# Reshaping a nanobody against Gar1

The starting design was a nanobody modelled against Gar1, an H/ACA RNA-protein complex component from Thermoplasmata. All structures and outcomes here are predictions, with no binding measurements behind them.

Target sequence: MELLGIVEGITSEGHALVRCASVPELGSAVFDKDRNRIGSVKRILGPVDEPYASVSGEGVSGSLKGAKVYSGQGGNNGRNRGKGRKH

Starting nanobody: QVQLQESGGGLEQPGGSLRLSCATSGVIGRILAMGWYRQAPGKQRELVATFLGSDRIKYADFVEGRFTISRDNAKNTVYLQMNGLRPEDTAVYYCHALIGSGGWEEYNQYWGQGTQVTVSS

Numbering runs sequentially along each chain. Target residues are marked as such, and all others belong to the nanobody.

CDR3 lay along target R43 to V48, with E105 and Y107 pairing backbone to backbone with target G46 and I44. In CDR1, L32 rested against target V23, V48 and P51. CDR2 reached target E2, V23 and D49, while framework Y37, R45 and W111 gathered around target E25.

Each trial modified the parent sequence, meaning the best design so far, and only improvements were carried forward.

## Trial 1: Y110->M

Y110->M in CDR3 was predicted to be strongly deleterious. The variant had no reliable pose, yet Y110 had made no stable target contact, so the contacts did not explain the loss.

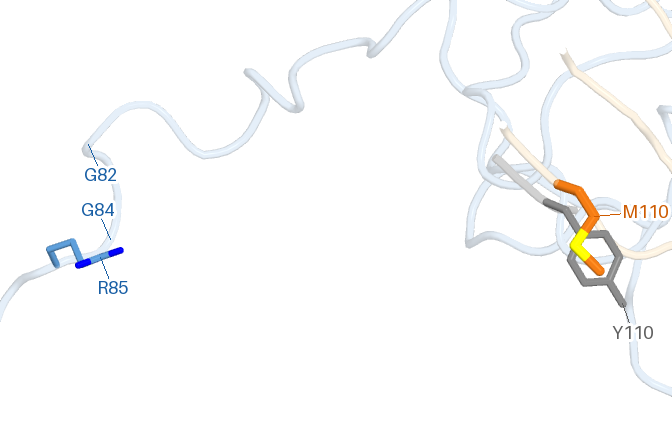
Y110->M near target G82, G84 and R85, with the old side chain gray, the new one orange and target residues blue. Each close-up shows one of several predicted models, with close polar atoms joined by dashes; a bond that most other predictions lack is treated as absent in the text.

## Trial 2: Y107->F

Y107->F in CDR3 scored below the parent sequence. Tyrosine had nestled against target I44, L45, G46 and V48 and hydrogen-bonded to the backbone of the latter two. Phenylalanine keeps the ring but lacks the hydroxyl, which may explain why the pose became uncertain.

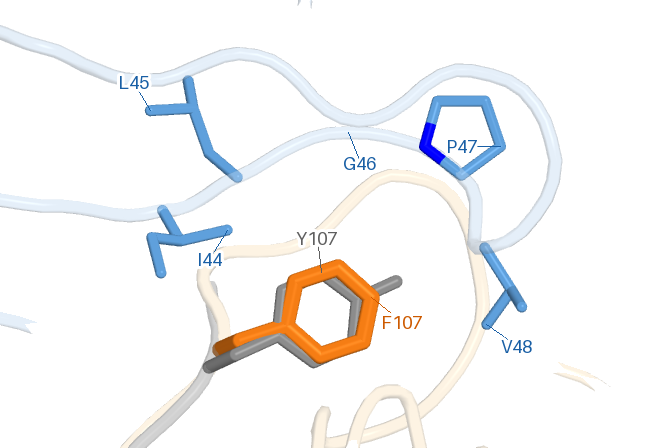
Y107->F beside target I44 to V48.

## Trial 3: L52->M and Y107->K

The calculation strongly disfavored L52->M in CDR2 combined with Y107->K. L52 had touched target V23, and flexible, charged lysine probably substituted poorly for the ring at 107. No dependable pose emerged, and neither replacement could be blamed alone.

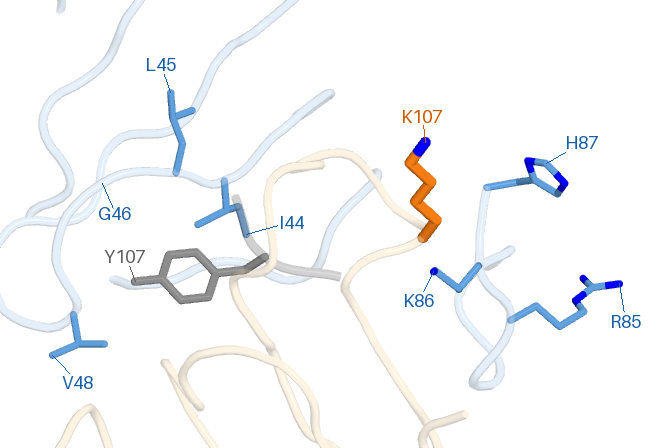
Y107->K overlaid on the earlier pose, near target I44, L45, G46 and V48.

## Trial 4: L98->R and E105->Y

With L98->R and E105->Y in CDR3, the nanobody was far less likely to bind, by the model. It could not be placed reliably. L98 had leaned on target I44, a hydrophobic neighbor that may not tolerate a charge, although tyrosine could also have disturbed the backbone pairing with target G46.

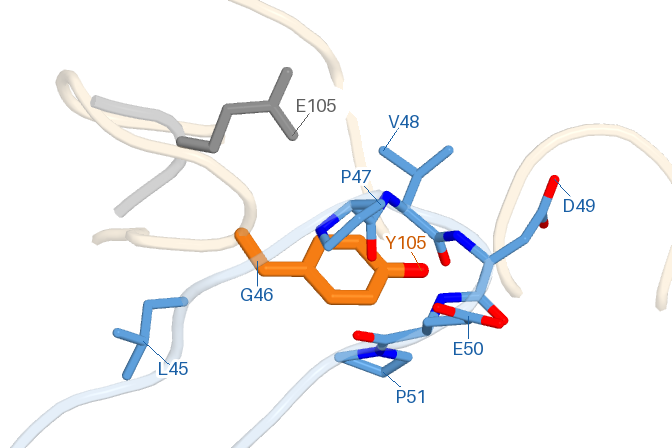
E105->Y overlaid on the earlier pose, near target L45 to P51.

## Trial 5: S54->Y and Y110->P

S54->Y in CDR2 and Y110->P together scored far below the parent sequence. Small S54 had hydrogen-bonded to target D49. Tyrosine may have crowded that spot, or proline may have distorted CDR3, but the pose was too uncertain to tell.

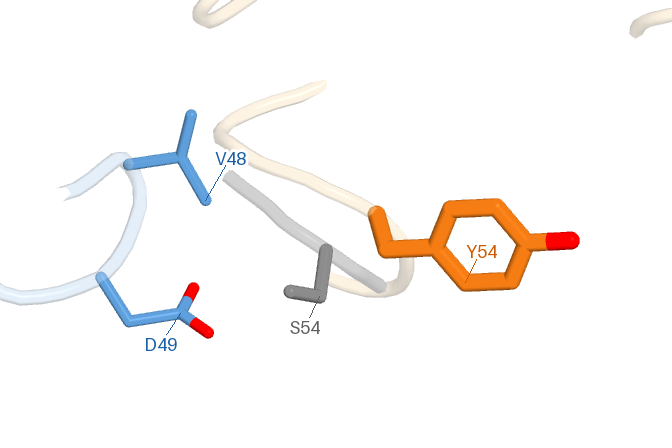
S54->Y overlaid on the earlier pose, near target V48 and D49.

## Trial 6: Y107->R and N108->R

The CDR3 pair Y107->R and N108->R was predicted to be highly deleterious. N108 had only grazed target L26, so losing the extensive contacts of Y107 seemed the likelier cause, though no trustworthy pose supported this.

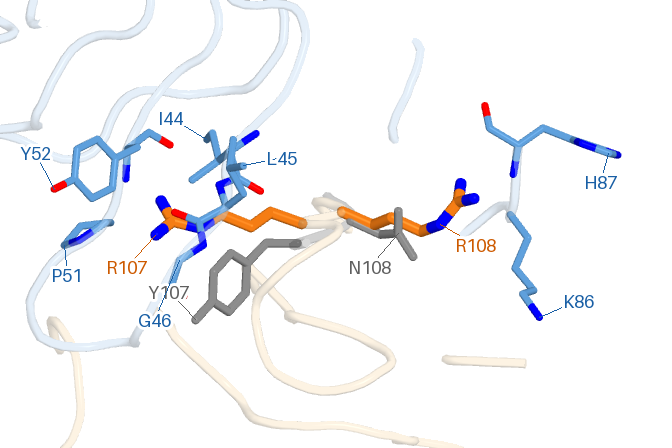
Y107->R and N108->R overlaid on the earlier pose, near target I44 to G46, P51 and Y52.

## Trial 7: E105->W and Q109->V

E105->W with Q109->V in CDR3 was heavily disfavored by the calculation. Q109 had lain against target E25 and L26, hydrogen-bonding to the latter's backbone. Valine's side chain cannot make that bond, and tryptophan added bulk near target G46. Either might account for the unresolved pose.

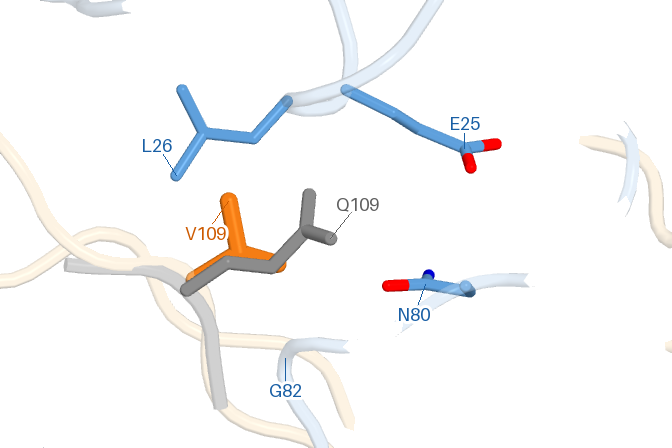
Q109->V overlaid on the earlier pose, near target E25 and L26.

## Trial 8: M34->R

M34->R in CDR1 was predicted to be beneficial and entered the parent sequence. Neither side chain held a steady target contact, but the pose shifted. Y37 gained a hydrogen bond to target E25, and L98 reached target P24. Meanwhile L32 left target V23, and target E25 lost its R45 salt bridge and W111 contact. The benefit was presumably indirect.

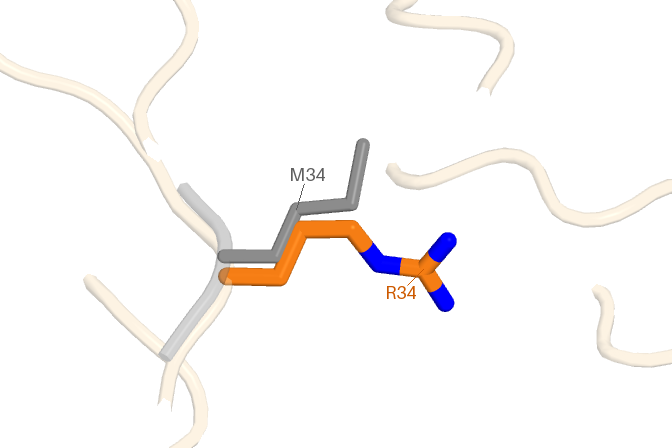
M34->R, with no target residue close enough to draw.

## Trial 9: L32->F and L98->M

Combining L32->F and L98->M made binding much less likely, by the model. L32 had covered target V48 and P51, and L98 target P24 and I44. Both replacements were hydrophobic, yet no convincing pose remained, suggesting that shape mattered at one or both sites.

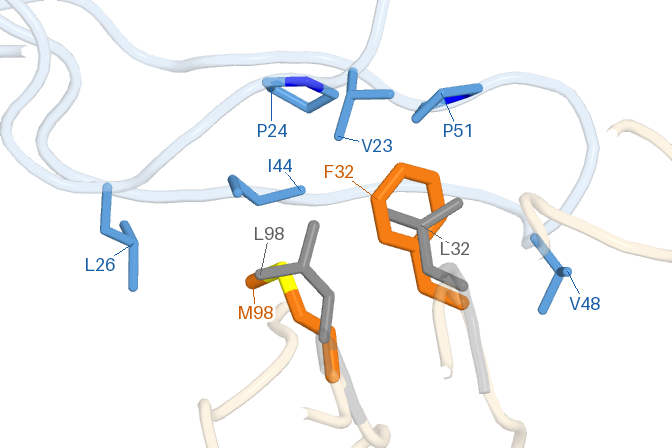
L32->F and L98->M among target V23, P24, I44, V48 and P51.

## Trial 10: R30->F and Y107->M

R30->F in CDR1 plus Y107->M scored far below the parent sequence. Both original residues had contacted target V48. Methionine offers neither ring nor hydroxyl, a plausible reason for the uncertain pose, though R30->F may have contributed.

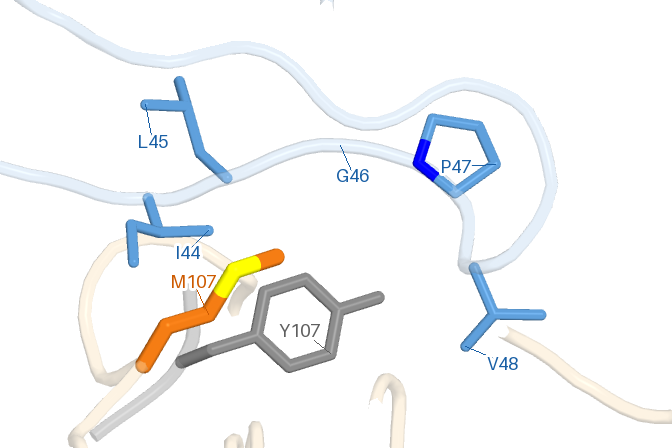
Y107->M overlaid on the earlier pose, beside target I44 to V48.

## Trial 11: G29->S and T50->S

The calculation favored G29->S in CDR1 with T50->S in CDR2, and both joined R34 in the parent sequence. T50 had brushed target V23, while G29 and both serines lacked stable contacts. The pose moved again, reversing the contact changes described in trial 8. Since both trials improved the prediction, those contacts did not explain the gain, and neither serine could be credited alone.

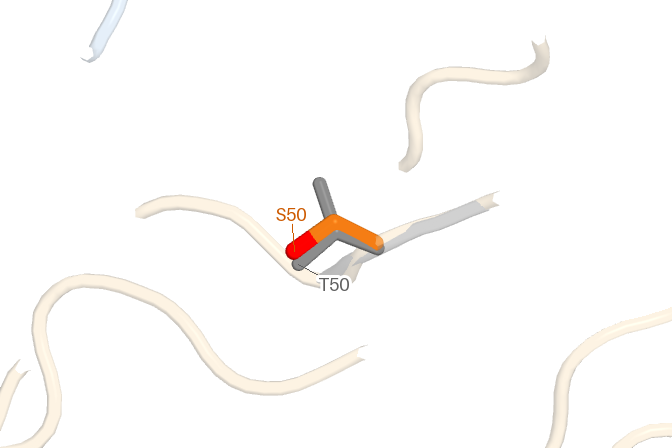
T50->S with the old nanobody overlaid on the new pose and no target residue near enough to draw.

## Trial 12: Y107->S

Y107->S was predicted to be severely deleterious. Serine has a hydroxyl but is probably too short to reach the same backbone partners or cover target I44 and V48. The pose was unreliable, and the larger penalty than with phenylalanine suggested that the ring also mattered.

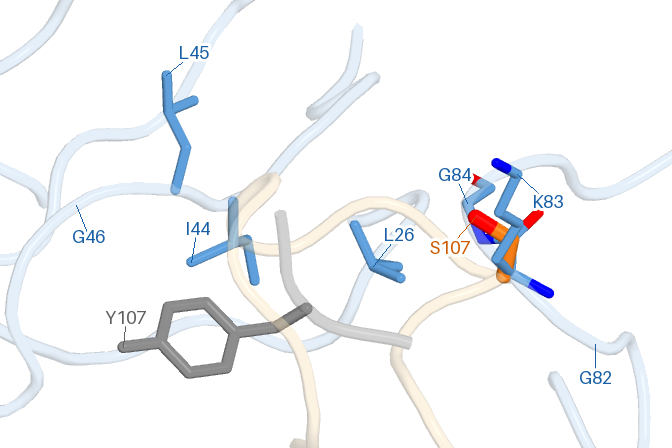
Y107->S overlaid on the earlier pose, near target L26 and I44 to G46.

## Trial 13: L32->H and Y107->P

By the model, L32->H with Y107->P was far less likely to bind. Histidine brought polarity where leucine had met hydrophobic target V23, V48 and P51. Proline lacks an amide hydrogen and may have broken the backbone pairing with target I44. No clear pose separated these explanations.

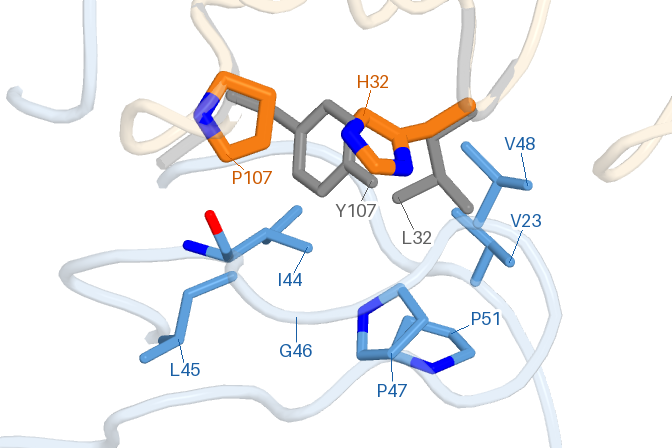
Y107->P and L32->H overlaid on the earlier pose, near target V23, I44 to V48 and P51.

## Trial 14: L52->F

L52->F in CDR2 scored far above the parent sequence and was kept. Leucine had touched only target V23, whereas phenylalanine spread across target A21, S22, V23 and P51. Its broad ring probably covered this largely nonpolar patch more fully.

As the pose adjusted, A33 replaced L32 against target V23, L98 regained target P24, and W111 left target E25. K58 traded its salt bridge with target E2 for a hydrogen bond to the backbone of target A21.

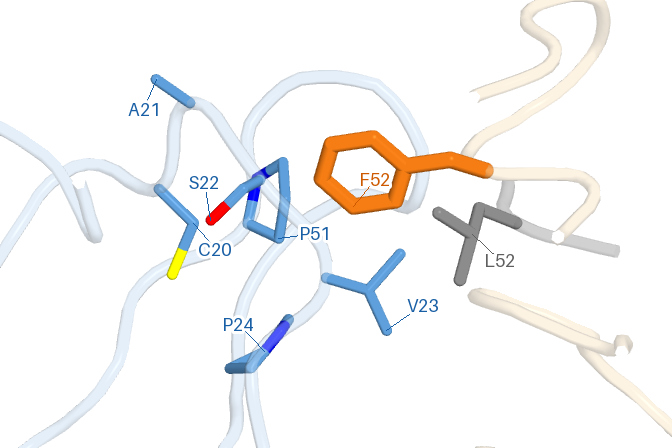
L52->F beside target C20 to P24 and P51.

## Trial 15: G53->A and S54->T

G53->A and S54->T in CDR2 were strongly disfavored by the calculation. G53 had skimmed target V48 and D49, and S54 had hydrogen-bonded to the latter. Each replacement added just a methyl group, yet the pose became doubtful, suggesting that this turn needed small residues or glycine's flexibility.

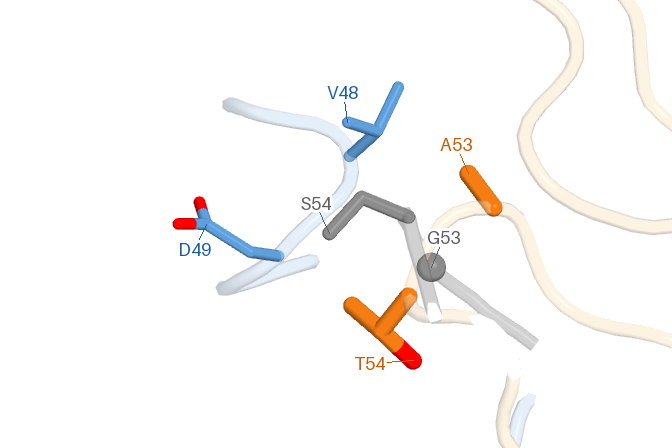
S54->T and G53->A beside target V48 and D49.

## Trial 16: H96->W

H96->W at the base of CDR3 was predicted to be strongly deleterious. Histidine had lightly touched target V23 and P24, and tryptophan settled against the former. F52 gained target P24 and K58 reached target E2 and V23, but A33 lost target V23 and framework Q44 lost target Q73. The bulky ring may have unseated the nanobody despite the new contacts.

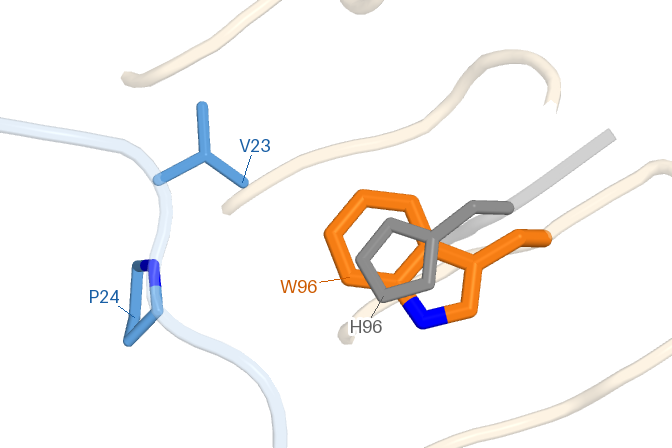
H96->W beside target V23 and P24.

## Trial 17: I31->V and E105->N

I31->V in CDR1 with E105->N was predicted to be neutral, so the parent sequence stood. Valine, like isoleucine, scarcely reached target V48. Asparagine rested on target G46 and kept the backbone hydrogen bond, which apparently did not require glutamate. The A33 contact with target V23 and the Q44 hydrogen bond to target Q73 disappeared without evident net cost.

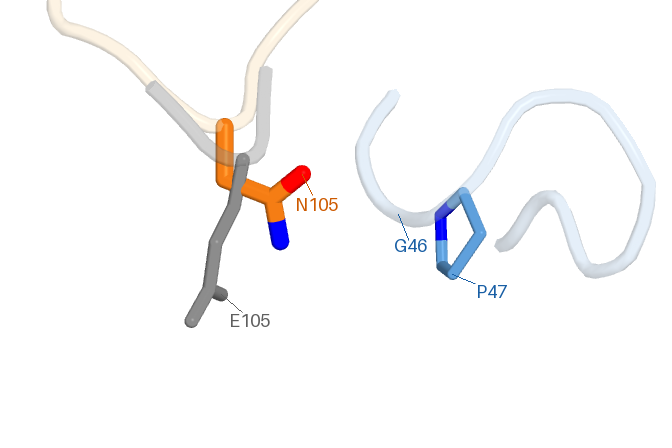
E105->N beside target G46 and P47.

## Trial 18: L98->Q

L98->Q scored far below the parent sequence. Glutamine exchanged leucine's packing against target P24 and I44 for a hydrogen bond to the former's backbone, and A33 lost target V23. That bond probably could not repay the lost hydrophobic contact.

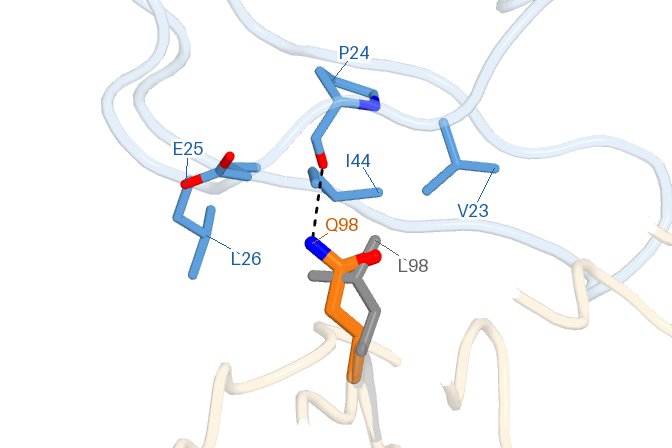
L98->Q among target V23 to L26 and I44.

## The resulting design

The best design came from trial 14, carried G29->S, M34->R, T50->S and L52->F, and scored far above the start, with a confidently predicted interface.

Final nanobody: QVQLQESGGGLEQPGGSLRLSCATSGVISRILARGWYRQAPGKQRELVASFFGSDRIKYADFVEGRFTISRDNAKNTVYLQMNGLRPEDTAVYYCHALIGSGGWEEYNQYWGQGTQVTVSS

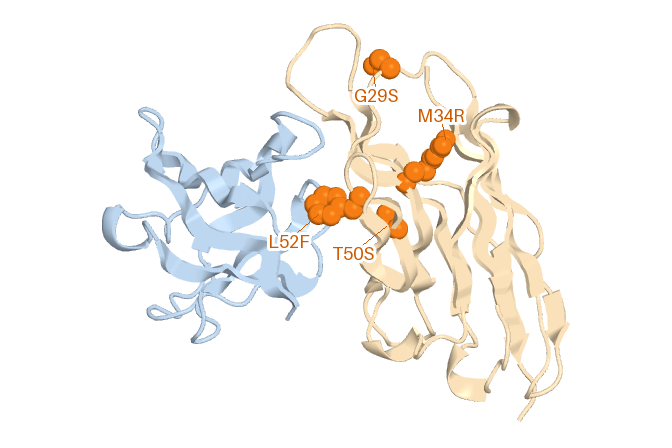
The final complex, with the target pale blue, the nanobody pale orange and side chains that differ from the start as orange spheres.

## What Gar1 wanted from a binder

The predictions favored two aromatic anchors: phenylalanine at 52 over target A21 to V23 and P51, and tyrosine at 107, with both ring and hydroxyl, along target I44 to V48. They also favored hydrophobic leucine at 98 against target P24 and I44.

Evidence from paired replacements, which is less certain, supported keeping L32, small G53 and S54 beside target D49, and hydrogen-bonding Q109 at target L26. Position 105 appeared to work through its backbone. R34, the S29 and S50 pair, and Y110 were preferred for reasons their contacts did not reveal.

The calculations argued against replacing Y107, placing a polar side chain at 98, or adding tryptophan's bulk at 96.